# Fitting a nanobody to a YcfA family protein

A phenylalanine on a β-strand, with a valine on the neighboring strand and a proline in the following loop, gives this site a greasy center edged with polar side chains. The target is a YcfA family protein from the Patescibacteria group, possibly just one domain of it, and the binder is a 122-residue nanobody. All structures and binding effects described here are computational predictions, not measurements.

Target: MPKLTQLKPREIEKILSNNGFVVNVSKSSHKQYFNPKTKAHTTVSFHSKAIPVGTLRSIIRQSQLNSDLFRR

Starting nanobody: QVQLQESGGGLVQAGGSLRLSCAASGSLFGIYIMGWYRQAPGKEREFVATISRNGQTMYADSVKGRFTISRDNAKNTVYLQMNSLKPEDTAVYYCAVIPFPPERPGSFTEYWGQGTQVTVSS

Predicted structure:
């Protein structure tokens, strides 16, 4: 399996949206995502150009999605 | 605190239609997601449909094409138009909302209505 690497916030958003998550529109740089079927939720910061691997692992855990969806 | 007022349930023959409404009131900063869930006797509560503040919708496969969710943001009200009803749609239907912003990171508070009975006879 390819190693998990950092991703851009918009890449993470696309994966979440393709896998049942609905984004909450706000003025904050932090966007919230919720999956109505699974009740999973997570937050992605749009402050930075890239999300480090450690933060990405937390997002994946909170999303309850398979980590393979986030590998390039 | 958020209060939810549901209406529109009842008894209907198979093939018929019902429209459920749920109005949210109370101390609200905003509402992120409004939706409907249902629970048939002896079964777990299951997802039916949701709509976000921006109008993005999601439906359970079992209701897609027959049910339509909509919301009126000015009234903080969500609707579920249920067409082509089947006996398997019989359940207590619950309105649920998730307010914005979340109370704390990593947690979401869901507010639930009392439920309204929908019974579809053959």
């Amino acid at each position: 399996m390819p190693k998990l690497t950092q991703l851009k916030p918009r890449e993470i958003e696309k994966i979440l949206s393709n896998n049942g998550f609905v984004v909450n529109v706000s003025k904050s740089s932090h966007k919230q995502y919720f999956n109505p079927k699974t009740k999973a939720h997570t937050t992605v910061s749009f402050h930075s150009k890239a999300i480090p691997v450690g933060t990405l692992r937390s997002i994946i855990r909170q999303s309850q999605l398979n980590s393979d969806l986030f590998r390039r | 605190q958020v209060q939810l007022q549901e209406s529109g349930g009842g008894l209907v023959q198979a093939g018929g239609s019902l429209r459920l409404s749920c109005a949210a009131s109370g101390s609200l900063f905003g509402i992120y997601i409004m939706g409907w869930y249902r629970q048939a006797p002896g079964k777990e509560r299951e997802f039916v449909a949701t709509i976000s503040r921006n109008g993005q919708t999601m439906y359970a496969d079992s209701v897609k094409g027959r049910f339509t969710i909509s919301r009126d943001n000015a009234k903080n009200t969500v609707y579920l138009q249920m067409n082509s009803l089947k006996p398997e749609d019989t359940a207590v239907y619950y309105c649920a909302v998730i307010p914005f912003p979340p109370e704390r990171p990593g947690s979401f508070t869901e507010y639930w209505g009392q439920g309204t009975q929908v019974t579809v006879s053959s």

Numbering runs sequentially along each chain rather than following an antibody scheme. The central phenylalanine is target F34, accompanied by V22 and P36. The nanobody meets this surface with its CDRs and with framework residues Y37 and F47. Every substitution is in the nanobody, and each variant is compared with the parent, the best design up to that point.

## 1. S52K and G106R

In CDR2, S52 only grazes target V22, while G106 in CDR3 makes a backbone hydrogen bond to target H41. With lysine and arginine in their places, the variant ranks lower and has no reliable binding mode. Both trade a tiny residue for a long cation, so either could crowd the interface.

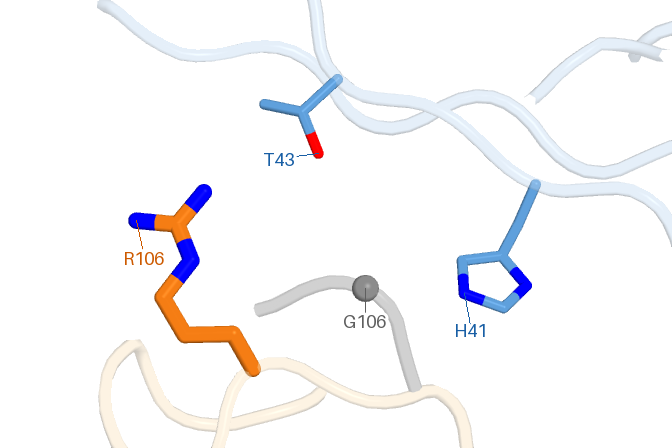
G106R near target H41 and T43, with the variant laid onto the parent's pose, the old residue in gray, the new in orange and target residues in blue. In every panel, a dashed line is a polar contact in that particular model; the text counts only contacts that most of the models share.

## 2. F100K and G106E

CDR3's F100 rests against target N24 and S26, and G106 again starts with its bond to H41. The pair is predicted to weaken binding, and the model cannot place the nanobody with confidence. Replacing glycine is common to both variants so far, hinting that the loop needs its flexibility, but neither isolates that change.

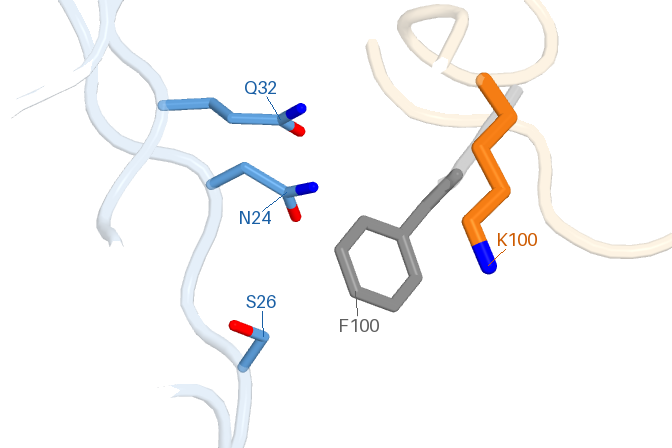
F100K beside target N24, S26 and Q32.

## 3. Y32R and I98M

Nanobody Y32, in CDR1, hydrogen-bonds to the backbone of target V22 and Q32 and lies against V23, N24 and F34. I98, in CDR3, also touches target F34. Predicted affinity decreases, and the docking becomes uncertain. Two flexible side chains may cover the phenylalanine less well, though their effects cannot be separated.

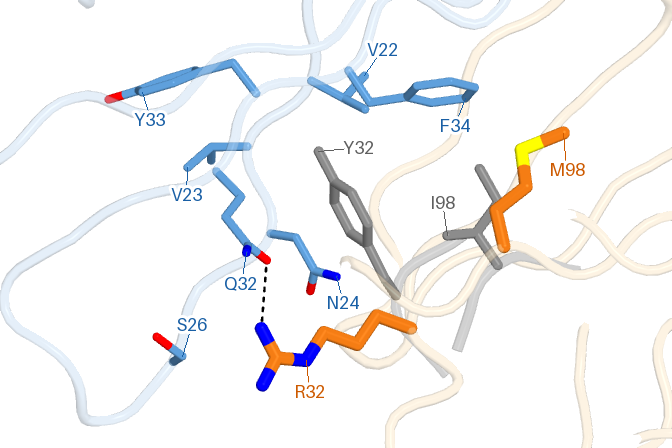
Y32R and I98M among target V22, N24, Q32 and F34.

## 4. Y32I

Here only the tyrosine changes, from the same position between the target's V22 and Q32 strands. The variant ranks worse, without a dependable pose. Isoleucine cannot make the hydroxyl's hydrogen bonds, and its short, β-branched shape probably fills this parent's gap poorly.

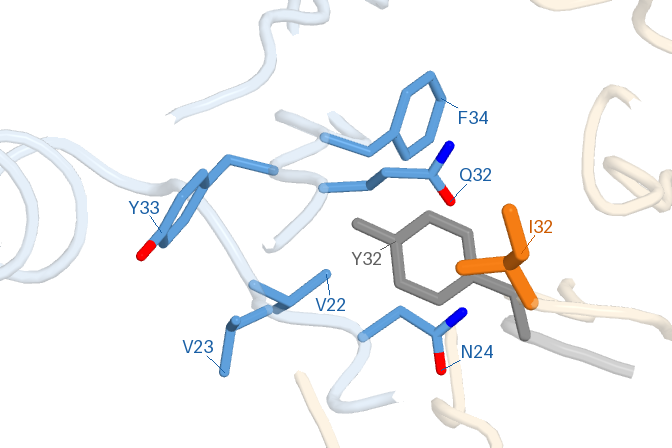
Y32I facing target V22, N24, Q32 and F34.

## 5. F100Q

Glutamine replaces the ring that lies against target N24 and S26. The ranking is essentially unchanged, so the starting design remains the parent. Q100 hydrogen-bonds to N24, and nanobody P105 picks up a contact with target T43. At this polar edge, a hydrogen bond seems a fair exchange for aromatic packing.

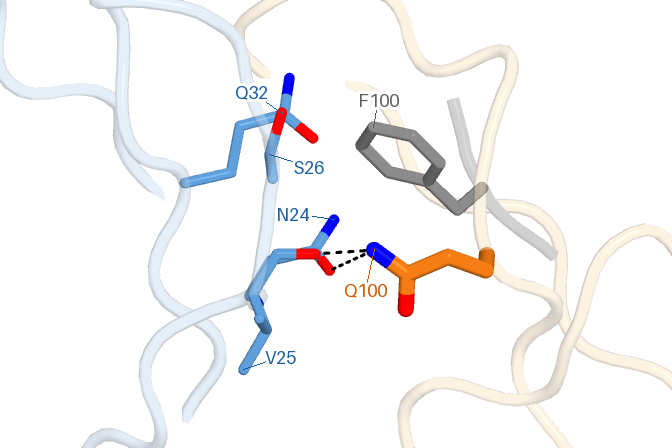
F100Q next to target N24, S26 and Q32.

## 6. I33F and M58L

I33, in CDR1, sits against target V22 and F34, and M58, in CDR2, touches target G20 and P36. The variant ranks far higher and becomes the parent. F33 keeps the isoleucine's partners and extends to target V23, N24 and Q32, while L58 retains only P36.

The neighbors rearrange too. Nanobody T50 now meets target V22, and S52 hydrogen-bonds to the V23 backbone. Nanobody Y32 gives up V22, V23 and N24 and leans on target Q32. A flat ring spanning the strands is a plausible source of the gain, but L58 may contribute.

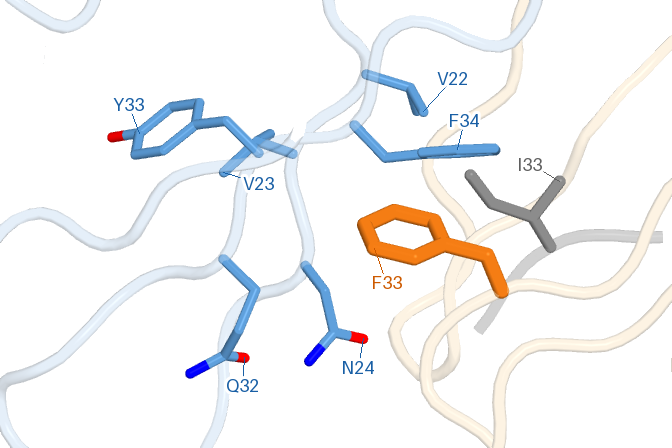
I33F against target V22, V23, N24, Q32 and F34.

## 7. F33L

Leucine replaces the ring that spans target V22, V23, N24, Q32 and F34. Predicted affinity decreases sharply. L33 reaches only V22 and F34, and the pose shifts. Although nanobody F100 gains target N24, the new contacts made by Y32, T50 and S52 disappear. The ring apparently seats its neighbors as well as covering the hydrophobic patch.

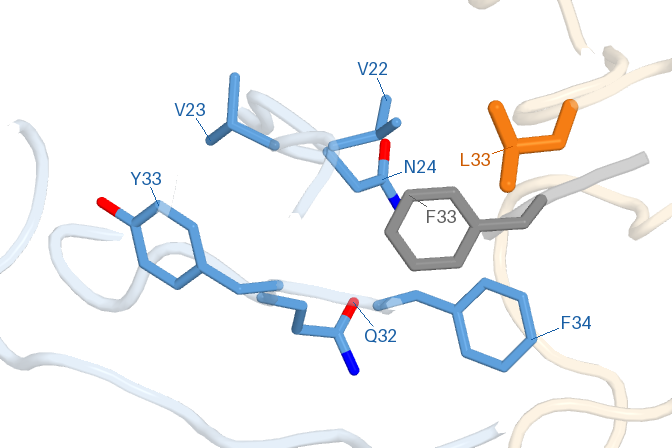
F33L over target V22, N24, Q32 and F34.

## 8. F33W

The same phenylalanine, bridging the target's V22 and F34 strands, becomes tryptophan. This ranks much worse, and no convincing complex emerges. Taken with leucine, the result suggests a space of definite shape, too broad for leucine to fill and too tight for an indole.

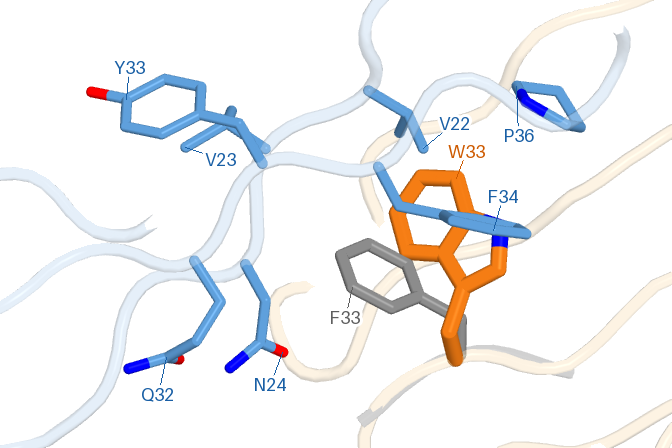
F33W near target V22, Q32, F34 and P36, with the variant laid onto the parent's pose.

## 9. N54Y

N54, in CDR2, touches target V25 and hydrogen-bonds to its backbone. Tyrosine is expected to reduce affinity greatly, and the nanobody's placement becomes unreliable. A compact amide suits exposed main chain, whereas tyrosine's polar tip is probably too far out to make the same bond.

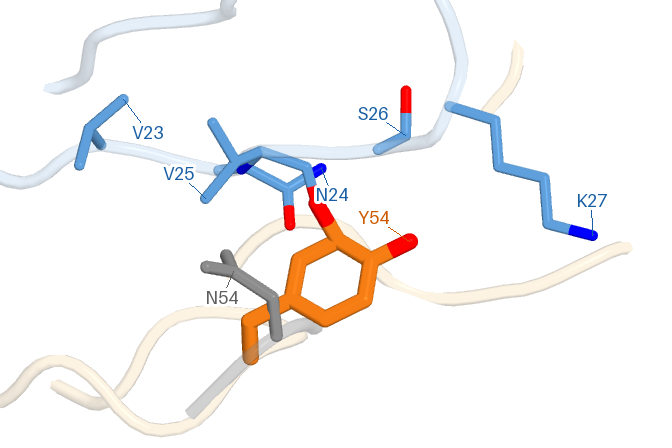
N54Y beside target N24, V25 and S26.

## 10. I98Y

Tyrosine goes in where isoleucine contacts target F34. The substitution is predicted to strengthen binding and is carried forward. Y98 keeps F34 and also reaches target K39. Elsewhere, nanobody N54 gains a backbone hydrogen bond to target N24, while framework Y37 loses its bond to K39. The larger ring probably helps by lying against both the phenylalanine and the lysine's aliphatic stem.

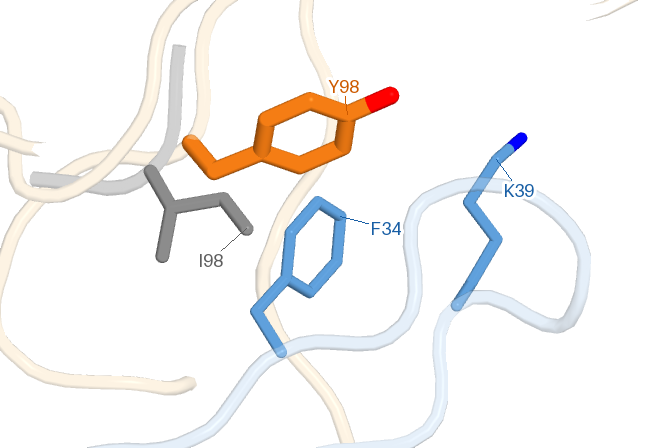
I98Y with target F34 and K39.

## 11. L58T

L58 rests on the ring of target P36. With threonine there, the variant ranks far lower and lacks a trustworthy pose. Methionine and leucine both offer nonpolar reach toward the proline, which the shorter, more polar threonine likely cannot match.

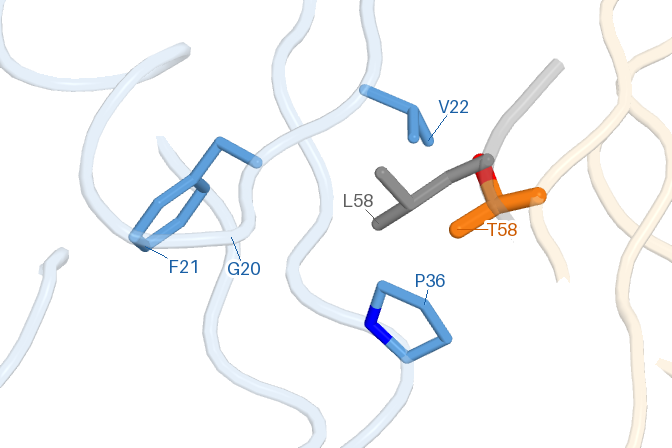
L58T near target G20, V22 and P36.

## 12. Y32D and E110D

Nanobody Y32 now lies against target Q32, and E110 in CDR3 forms a salt bridge with target K39. Putting aspartate at both positions is predicted to weaken binding substantially. Yet D32 hydrogen-bonds to target N24 and Q32, D110 keeps the salt bridge, and nanobody F100 gains target Q32. These contacts do not explain the loss. Partly burying a carboxylate could be costly, but either substitution may be responsible.

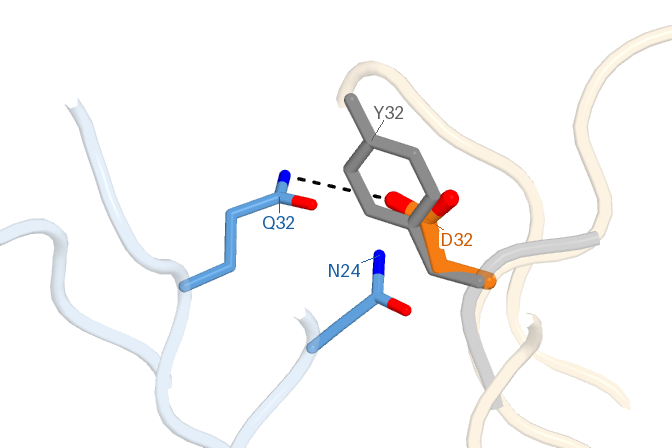
Y32D facing target N24 and Q32.

## 13. Y32L

Leucine replaces the tyrosine that leans on target Q32. The variant ranks better and takes over as parent. L32 contacts both target N24 and Q32. With F33 covering the strands, the tyrosine's original role seems dispensable, and leucine may fit the remaining space more neatly. Isoleucine ranked worse here, but it has a different shape and was tried before F33 was present.

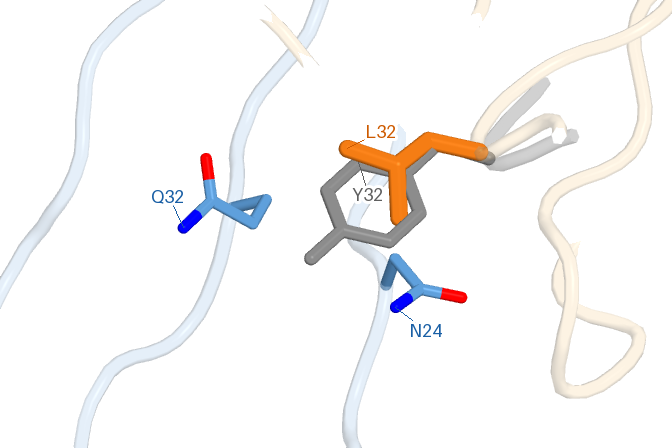
Y32L facing target N24 and Q32.

## 14. S52R

S52 hydrogen-bonds to the backbone of target V23 and sits against N24. Predicted affinity falls steeply with arginine, and the model finds no secure docking. A serine this close to the strand probably leaves no room for a long cation, which would also fit the earlier variant containing S52K.

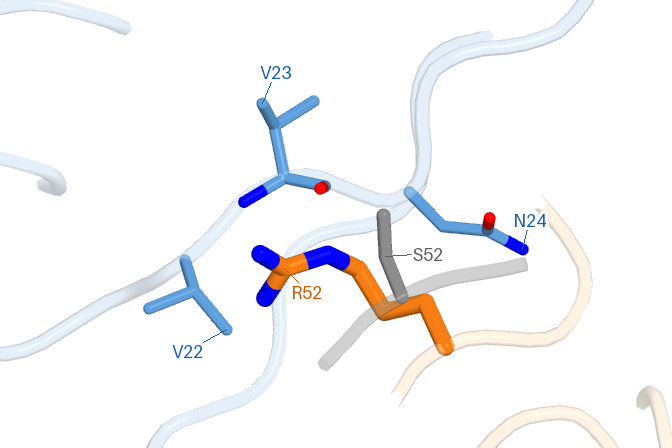
S52R beside target V22, V23 and N24.

## 15. T57M

T57, in CDR2, makes only a glancing contact with target V22. Methionine ranks about the same, and the parent is kept. M57 is just as marginal to the interface, so its extra hydrophobic surface probably goes unused. The backbone bond between nanobody G106 and target H41 is lost without evident cost.

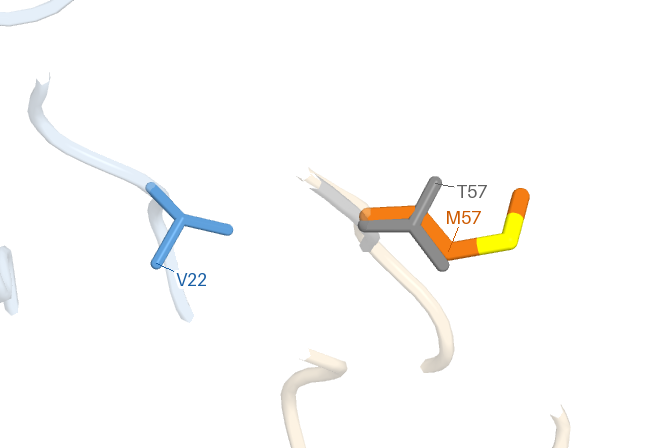
T57M near target V22.

## 16. F33L

This substitution returns in a parent carrying L32 and Y98, where F33 still spans the target from V22 to F34. The variant ranks far worse. L33 touches target V22, F34 and P36 in a shifted pose, and nanobody F100 gains N24. However, nanobody Y37 loses packing with P36, T50 loses V22, and S52 loses its bond to V23. Seeing this in two backgrounds supports the idea that the ring organizes the interface.

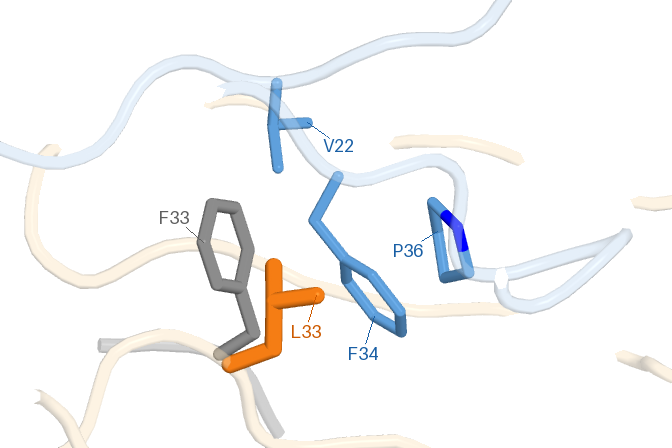
F33L with target V22, F34 and P36, the parent laid onto the new pose.

## The resulting design

The best design is variant 13, carrying Y32L, I33F, M58L and I98Y. It ranks far higher than the starting nanobody, and its interface is confidently predicted.

Final nanobody: QVQLQESGGGLVQAGGSLRLSCAASGSLFGILFMGWYRQAPGKEREFVATISRNGQTLYADSVKGRFTISRDNAKNTVYLQMNSLKPEDTAVYYCAVYPFPPERPGSFTEYWGQGTQVTVSS

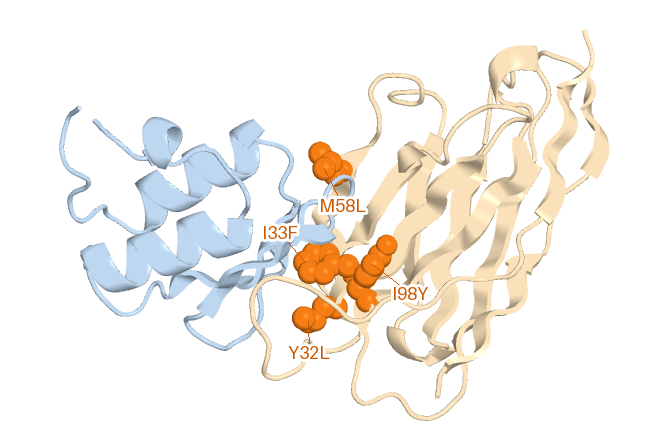
The final complex, with the target in pale blue, the nanobody in pale orange and the changed side chains as orange spheres.

## What this target wants

The predictions favor well-fitted aromatic cover over target V22 and F34, with phenylalanine at nanobody position 33 and tyrosine at 98 reaching on to target K39. Beside that phenylalanine, leucine is preferred at 32. Target P36 suits nonpolar company, supplied by nanobody L58, Y37, F47 and T50.

Along the target strand from V23 to V25, the predictions favor compact polar residues, S52 and N54, that bond to its backbone. On the other side, nanobody F108 covers target F34 and H41, and E110 pairs with K39, though neither is tested alone. Positions 57 and 100 each tolerate the one substitution tried singly.

The changes to avoid are leucine or tryptophan at 33, bulky residues at 52 or 54, and threonine at 58. Charged residues at 32 and 106 are also suspect, but appear only in paired substitutions. Overall, side-chain shape seems to count for more here than added hydrogen bonds.